Student: The target is a TetR-family transcriptional regulator from the Terrabacteria group, and the binder is a nanobody.

Target sequence: MPRDKTESRERIVAAAKEEFLNCGFENASMRRIAAGAGMTVSGLYKHFPSKEDMFAHLVQPILDSFYELYRRKEQEEHDAIAEIGAAAAFLNEDAVFAMEFVYDHFDEFKLLVCCSKGTRYEDYAHKLTEMEEESSLKHIEALRMRGDCVPDFDRREFHLLVSSNVEAVLQPIRHDFDREAALHYAKTINTFFSKGWKWLCGME

Starting binder: QLQLVESGGGLVQAGGSMRLSCAASGSDTRDIDGWHRQAPGKQRELVAAIAGENTVYDDSVKGRFTISRDNTKNTVYLQMNSLKVEDTAVYYCARLRLYGGSKFYWGQGTQVTVSS

Folding the sequences together gives this model.
């Protein structure tokens, strides 16, 4: 007779999370996860076809939530440019906004940032950079359409600066900052890069 | 409900100075506060905005106007120096609250008239 699949999945997810956080994806043992969940390795595979599917179950829902929240924020900022121009583009607190979400889901982001080597998620910083770059270019175009004079800039340098900004925001996770320290750092980075972005875009 | 109340407008001679104040009800830590102006027959334009230690100014007022915020009084100021006749407008305090359904809040406006 089948066991309660909800309780079994919950035990597997908890055991997998602990294993991945302790040793990373590549070093995680299906046998140790099975033991932690109180079942056989064969039992694990009935619930999750692979170790990577198990990892994806832990992180993908939070990533989907983050991407949805990011798209709403992007649209709010885009619309705000029509009302207050450069202020919406350069005075927002995007890094603080992002850091609050990250620290509401710290374990999942720790998995993503520190434990994802060997998964399709190991490239996440690059994907975040591409998403942020696309959003930034849309905002710059909106400023230009408003009549603001935004100078041309080197697109390769712009990409590298966006990458640097994304990586800077991720550092508190790597260093296990508590929430208060991470939010303070988010404000610091937000101010630091905002002044640089204003300079690059001819907004001082 | 957030309320923005401007004060400090009036008549001033060219070359003079004036300080506008905007008192806000309610607690706000992440808002973008700003001053906008609308001259007769023109569209409303941003004059200056502030969030934390970061500011943006319209080119026409750089070096003459200074925006500041006193967080203990929940008050935003616009110090206007070296006033010109073309600075004549209705000045509006504004607050943008981003994240979670952005909200724009506008004051009722205060008239600034610069005479030659």
């Amino acid at each position: 007779m089948p066991r309660d699949k909800t309780e079994s999945r919950e035990r597997i997810v908890a055991a997998a999370k602990e294993e991945f956080l302790n040793c990373g994806f590549e070093n995680a043992s299906m046998r140790r996860i099975a033991a932690g969940a109180g079942m056989t390795v064969s039992g694990l595979y009935k619930h999750f076809p692979s170790k990577e599917d198990m990892f994806a179950h832990l992180v993908q829902p939070i990533l989907d939530s983050f991407y949805e929240l990011y798209r709403r924020k992007e649209q709010e900022e885009h619309d705000a440019i029509a009302e207050i121009g450069a202020a919406a583009a350069f005075l927002n607190e995007d890094a603080v906004f992002a850091m609050e979400f990250v620290y509401d889901h710290f374990d999942e982001f720790k998995l993503l940032v520190c434990c994802s080597k060997g998964t399709r998620y190991e490239d996440y910083a690059h994907k975040l950079t591409e998403m942020e770059e696309e959003s930034s270019l849309k905002h710059i175009e909106a400023l230009r359409m408003r009549g603001d004079c935004v100078p041309d800039f080197d697109r390769r340098e712009f990409h590298l600066l966006v990458s640097s900004n994304v990586e800077a925001v991720l550092q508190p996770i790597r260093h296990d900052f508590d929430r208060e320290a991470a939010l303070h750092y988010a404000k610091t980075i937000n101010t630091f890069f905002s002044k640089g972005w204003k300079w690059l875009c001819g907004m001082e | 409900q957030l309320q923005l109340v401007e004060s400090g407008g009036g008549l001033v001679q060219a070359g003079g100075s004036m300080r506008l104040s905007c008192a806000a009800s309610g607690s706000d830590t992440r808002d973008i506060d700003g001053w906008h102006r609308q001259a007769p027959g023109k569209q409303r334009e941003l004059v200056a905005a502030i969030a934390g230690e970061n500011t943006v100014y319209d080119d026409s007022v750089k070096g003459r106007f200074t925006i500041s915020r006193d967080n203990t009084k929940n008050t935003v100021y616009l110090q206007m120096n070296s006033l010109k006749v073309e600075d004549t407008a209705v000045y509006y305090c504004a607050r943008l609250r981003l994240y979670g359904g952005s909200k724009f809040y506008w004051g009722q406006g205060t008239q600034v008239t610069v005479s030659s």

Where does the nanobody sit?

Tutor: On a mostly helical surface, where the target's nonpolar A80, I84, A87 and L91 lie among charged residues such as E76, E83, E93 and K198. All three CDR loops reach it. Every structure and binding outcome here is computed, with nothing measured. Numbering runs sequentially along each chain and follows no antibody scheme.

Student: The first round makes the replacements Y99->F and F104->H in CDR3. Does the binder attach better than before?

Tutor: No, it is predicted to attach far less well. F99 keeps only the contact with target K73, losing tyrosine's packing against E93 and F97 and its hydrogen bonds to E76, E93 and D94. H104 hydrogen-bonds to target E83 but leaves A80 and I84. Either loss could matter, and the starting sequence remains the working design.

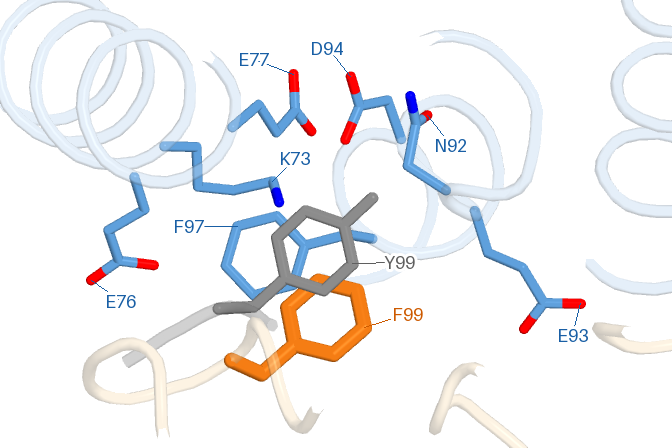
Y99->F, with the old side chain gray, the new one orange, and target residues including K73, E93, D94 and F97 blue. The close-ups each come from a single predicted structure, whose polar contacts are dashed; the text counts only contacts that most of the models share.

Student: Is V56->F in CDR2 harmful or helpful?

Tutor: Neither, according to the prediction. Valine touches target L91, and the ring reaches A86 and A87 as well. Meanwhile binder N54 loses its contacts with target L91 and S194, which may cancel the gain. Valine stays.

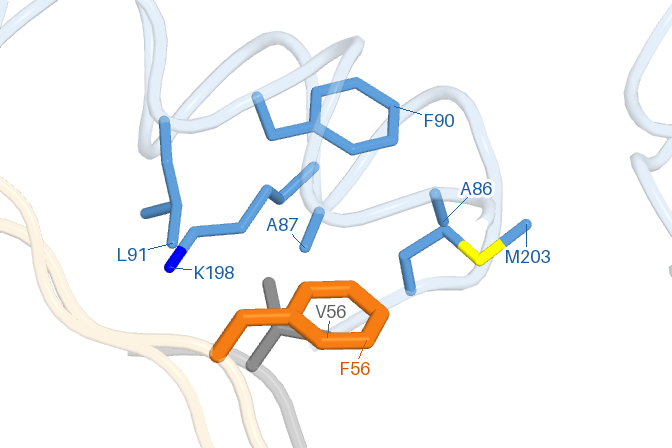
V56->F beside target A86, A87 and L91.

Student: What is the binding consequence of F104->M?

Tutor: None, as modelled. Methionine holds target I84 but gives up the ring's contacts with A80 and E83. An aromatic side chain seems unnecessary here, though the replacement is not adopted.

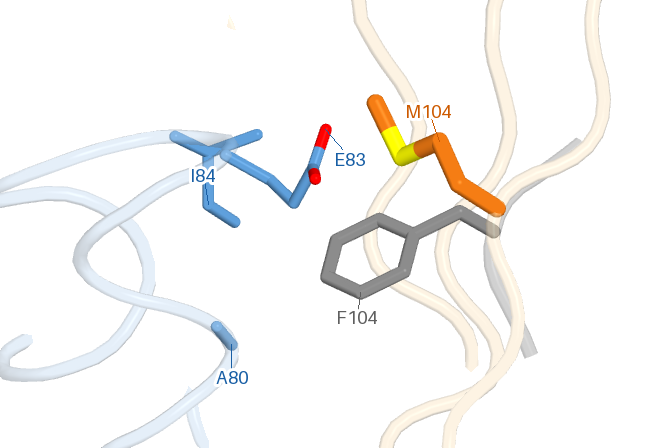
F104->M with target A80, E83 and I84.

Student: With I50->T in CDR2 and L98->W in CDR3, does binding go down?

Tutor: Yes, predicted binding falls, so both are dropped. Binder position 50 only grazes target L91 either way. Tryptophan adds target E76 and A80 to leucine's E77 and N92, but neighbouring Y99 loses its hydrogen bonds to target E93 and D94. The bulk may disturb that tyrosine, although the two replacements are not separated.

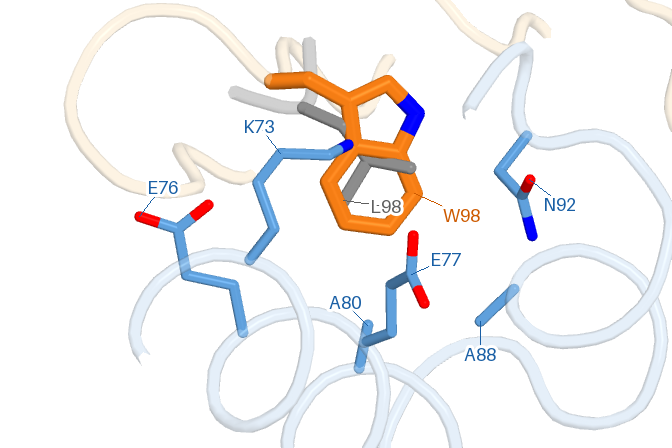
L98->W among target E76, E77, A80 and N92.

Student: Consider F104->L. Does it raise, lower or preserve binding?

Tutor: It raises predicted binding, and L104 enters the working design. Leucine rests against target E83 and I84, without the ring's contact with A80. Its compact, branched shape may fit better than phenylalanine or flexible methionine, though the contacts alone don't explain the gain.

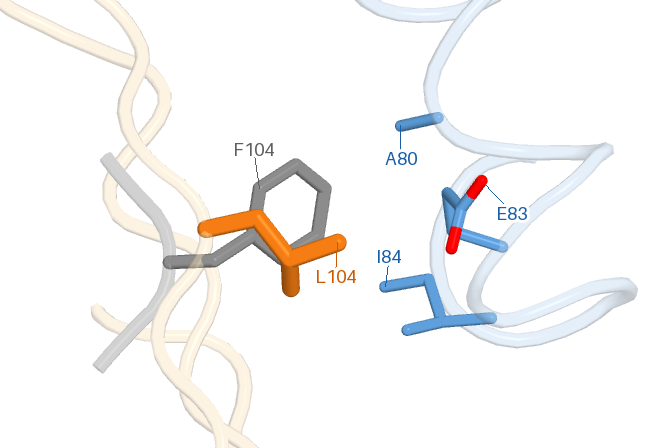
F104->L against target A80, E83 and I84.

Student: Does L96->I with L104->N, both in CDR3, enhance affinity over the working design?

Tutor: No, computed affinity is diminished. Binder I96 keeps target I84 but loses A80, while N104 trades packing against target E83 and I84 for a hydrogen bond to E83. An exposed hydrogen bond competes with water and may repay lost nonpolar contact poorly. Both leucines stay.

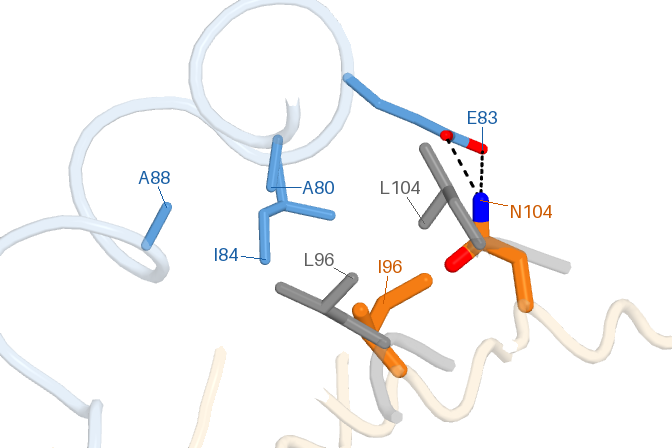
L96->I and L104->N near target A80, E83, I84 and A88.

Student: After N54->I in CDR2 and L104->S, does the binder attach better?

Tutor: No, it is expected to attach less well, and neither is kept. Isoleucine lies against target L91, T191, S194 and K195 but cannot make asparagine's hydrogen bonds to S194 and K198. Serine bonds to target E83 and abandons I84, as N104 does. Either change could be responsible.

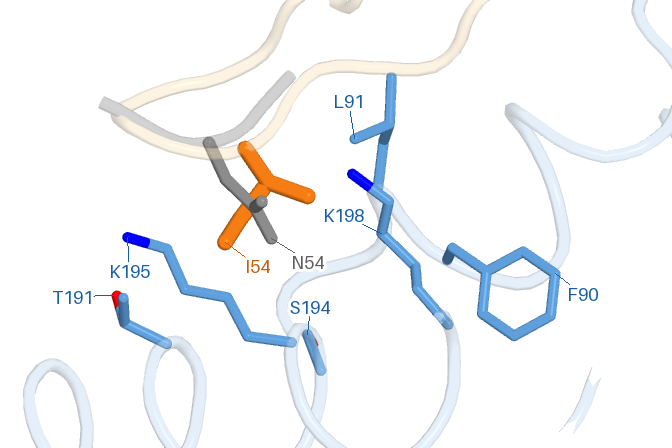
N54->I with target L91, T191, S194, K195 and K198.

Student: Is G52->S in CDR2, together with G100->S in CDR3, harmful or helpful?

Tutor: Helpful, the prediction suggests, and both are carried forward. Neither glycine has a lasting target contact. S52 just brushes target E93, and S100 still has no steady partner, so contacts explain little. Serine is less flexible than glycine and might steady the loops.

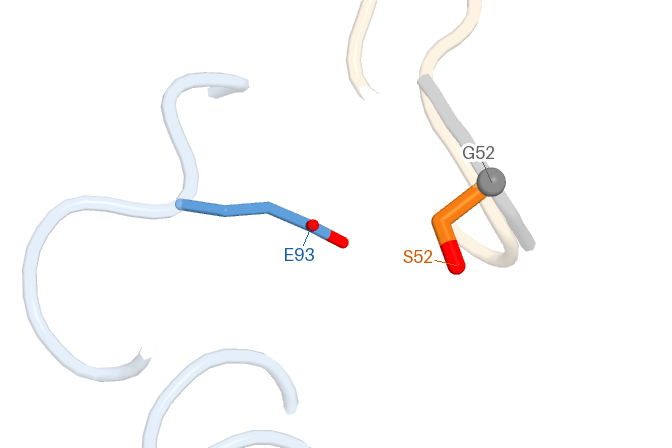
G52->S near target E93.

Student: What verdict describes the effect on binding of I32->V in CDR1 with S102->D in CDR3?

Tutor: Decline, as predicted. Valine keeps isoleucine's contacts with target A87 and L91. Aspartate still touches target E76 but loses serine's hydrogen bond to it and brings two negative charges together. Repulsion is plausible, though the shorter valine may contribute. The pair is discarded.

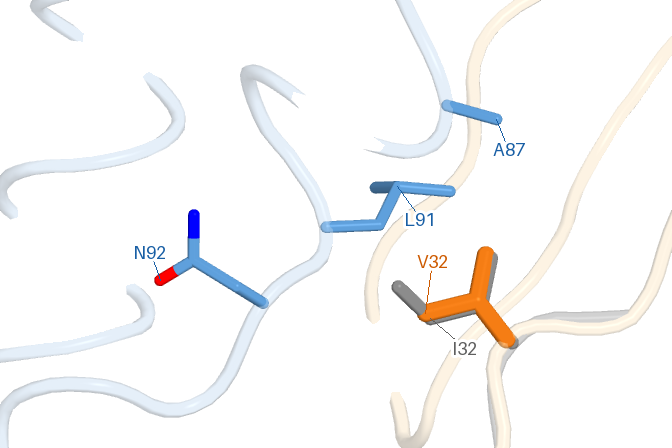
I32->V beside target A87, L91 and N92.

Student: With A51->G in CDR2 and S102->Y, does binding go down?

Tutor: No, modelled binding goes up instead, and both join the working design. Glycine gives up most of alanine's contact with target L91. Tyrosine loses serine's hydrogen bond to target E76 but lies across both E76 and A80. That broader cover may be the benefit, though this round cannot divide the credit.

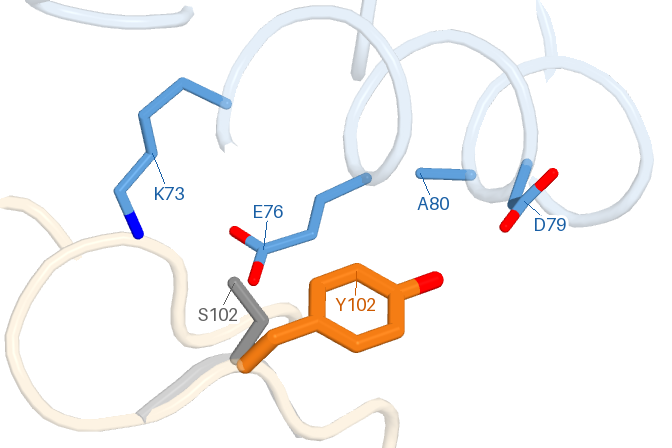
S102->Y with target K73, E76, D79 and A80.

Student: Consider R30->Y in CDR1 with V56->F. Does that raise, lower or preserve binding?

Tutor: It lowers computed binding, so neither stays. Arginine touches target E93 and forms a salt bridge with E100, whereas tyrosine finds no stable contact. F56 keeps target L91 and exchanges K198 for A86, and binder N54 loses its hydrogen bond to K198. Either site could account for the drop.

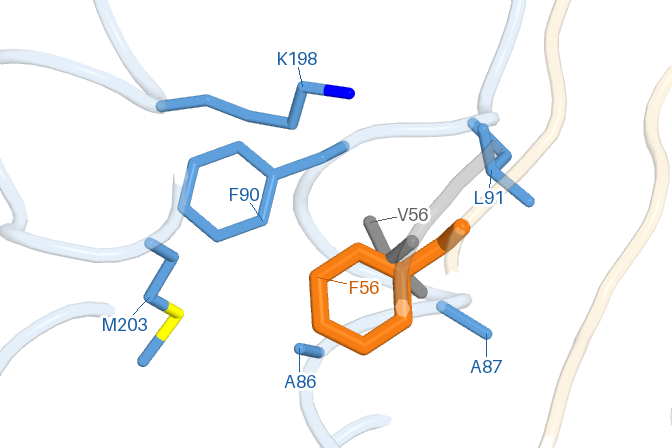
V56->F near target A86, L91 and K198.

Student: Does E53->G in CDR2 show enhanced affinity?

Tutor: No, predicted affinity is comparable. Glutamate leans on target T191, while glycine only skims T191 and K195, and binder S52 gains packing against target E93. The glutamate's contact seems minor or easily offset. The working design keeps E53.

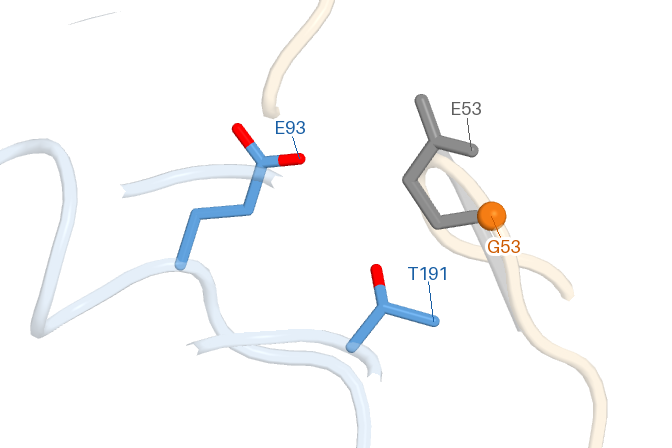
E53->G with target E93 and T191.

Student: After V56->F and Y102->V, does the binder attach better?

Tutor: No, it is modelled as attaching less well, and both are set aside. F56 adds target A86, A87 and F90 but leaves K198. V102 adds target D79 to tyrosine's E76 and A80. Elsewhere, binder I32 moves from target A87 and N92 to I84. Touching more residues need not mean fitting better.

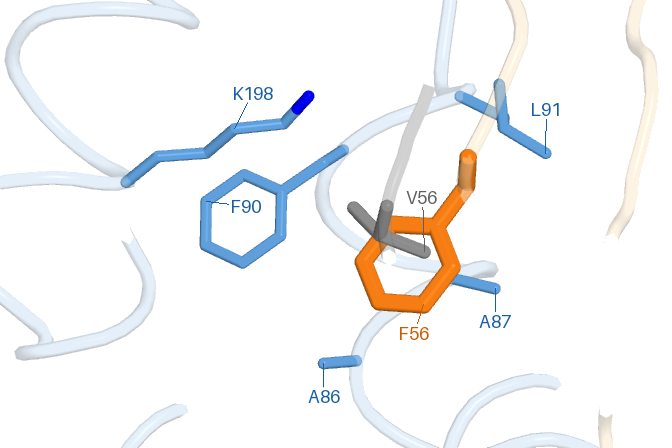
V56->F among target A86, A87, F90, L91 and K198.

Student: Is V56->F alone harmful or helpful in the present working design?

Tutor: Harmful, by the prediction, so valine remains. The ring keeps target L91 and K198 and adds A86 and A87, but binder I32 and A49 lose A87, and N54 loses its bond to K198. The same replacement is neutral in the second round, so the cost of its bulk probably depends on how the surrounding interface sits.

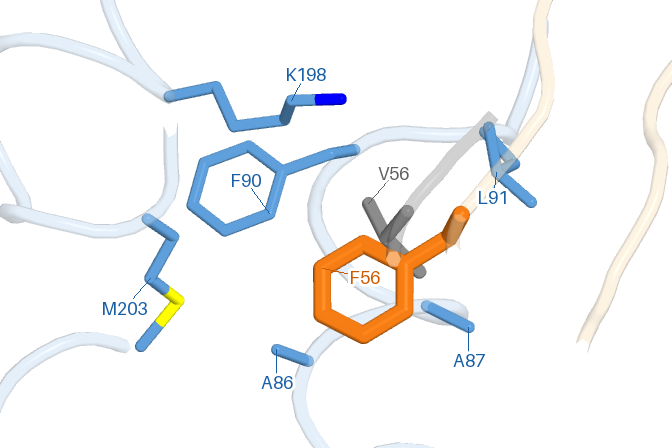
V56->F against target A86, A87, L91 and K198.

Student: What effect does R30->A have on binding?

Tutor: None is predicted. Alanine loses both the contact with target E93 and the salt bridge to E100. Surface salt bridges often add little because water already solvates both charges well, which may apply here. R30 stays.

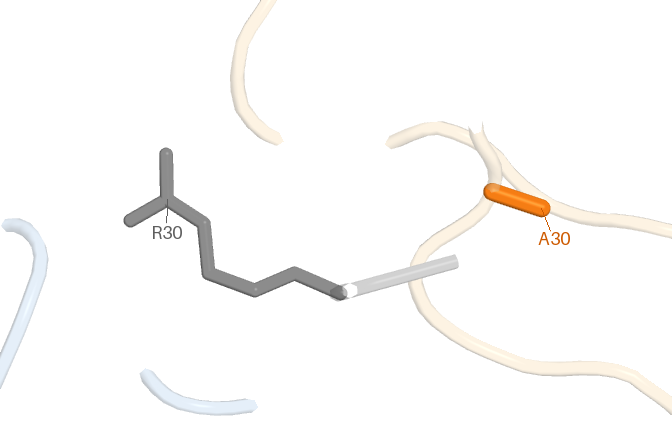
R30->A, with the old binder laid onto the new pose and no target residue close enough to draw.

Student: And after R30->W, does binding go down?

Tutor: No, it is expected to stay level. Tryptophan also gives up target E93 and E100 and settles on nothing else. With both a small and a large side chain tolerated, this position seems to carry little. The working design is unchanged.

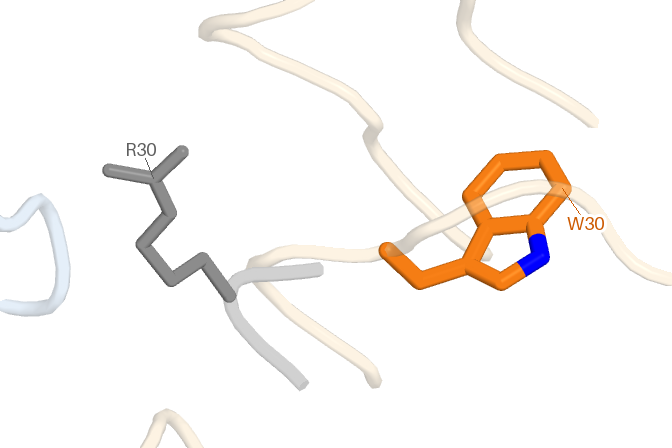
R30->W, with the old binder overlaid on the new pose and no target residue near enough to show.

Student: Consider Y102->V alone. Does it raise, lower or preserve binding?

Tutor: It lowers predicted binding sharply, so tyrosine stays. Valine still meets target E76 and A80 and adds D79, but binder I32 loses target A87 and N92. The local contacts don't explain so large a fall. Perhaps the broad ring seats the binder in a way that a short, branched side chain cannot.

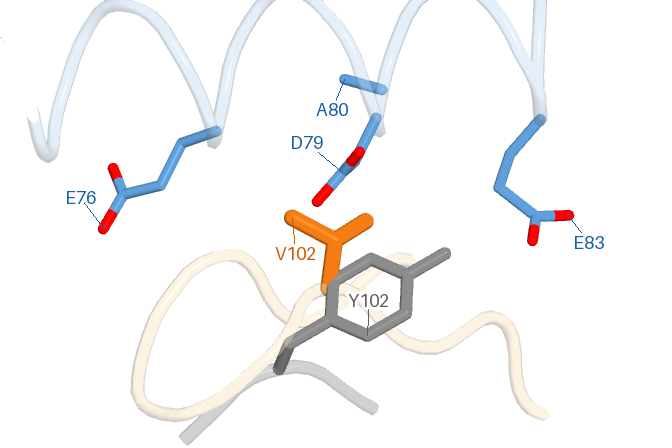
Y102->V near target E76, D79, A80 and E83, with the old binder laid onto the new pose.

Student: Does R30->Y with Y102->V enhance affinity over the working design?

Tutor: No, computed affinity is greatly diminished, and neither is adopted. Y30 touches target E93 and F97 but lacks arginine's salt bridge to E100, while V102 again meets target E76, D79 and A80. Since Y102->V alone causes a large drop, it is the likelier cause.

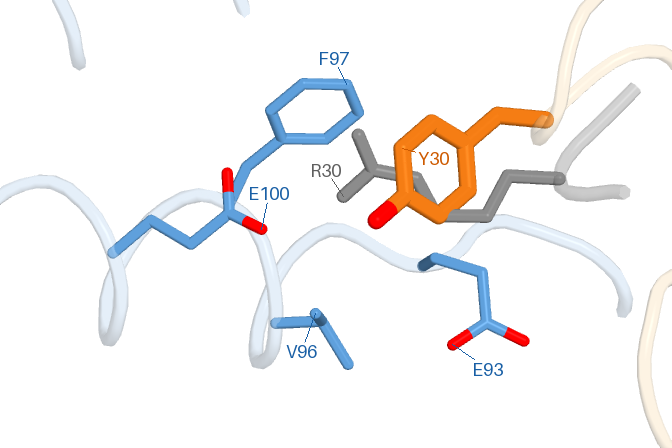
R30->Y beside target E93, V96, F97 and E100.

Student: Which design comes out best overall?

Tutor: The one carrying A51->G, G52->S, G100->S, S102->Y and F104->L. It is predicted to bind far better than the start, and its interface is modelled with confidence.

Final binder: QLQLVESGGGLVQAGGSMRLSCAASGSDTRDIDGWHRQAPGKQRELVAAIGSENTVYDDSVKGRFTISRDNTKNTVYLQMNSLKVEDTAVYYCARLRLYSGYKLYWGQGTQVTVSS

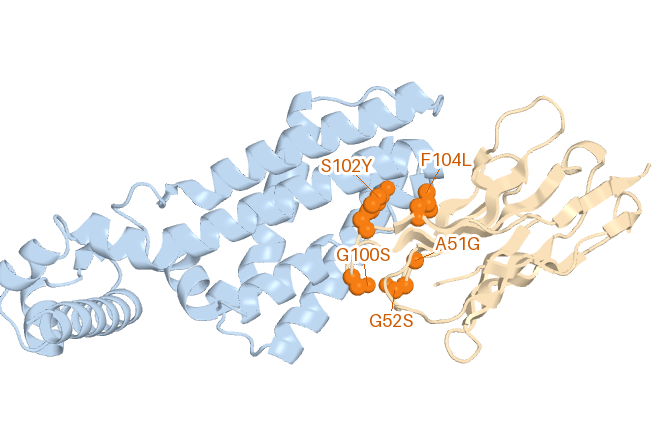
The whole final complex, with the target pale blue, the binder pale orange, and side chains that differ from the start as orange spheres.

Student: What does this target want from a binder?

Tutor: The predictions favor moderately sized nonpolar side chains over its hydrophobic patch: binder L96 and L104 on target I84, and binder I32 and V56 on target L91. They also favor tyrosine at binder position 102, across target E76 and A80. Single replacements support L104, Y102 and, in the later design, V56.

Around that patch, the favored design has hydrogen bonds from binder Y99 to target E93 and D94, from binder N54 to target K198, and from binder S52 to target E93, though the evidence for each comes from paired replacements. Binder positions 30 and 53 look tolerant.

The predictions disfavor valine at 102 and, once the other replacements are in, phenylalanine at 56. More tentatively, they argue against a polar residue at 104, an acid facing target E76, tryptophan at 98, and removing the hydroxyl of Y99.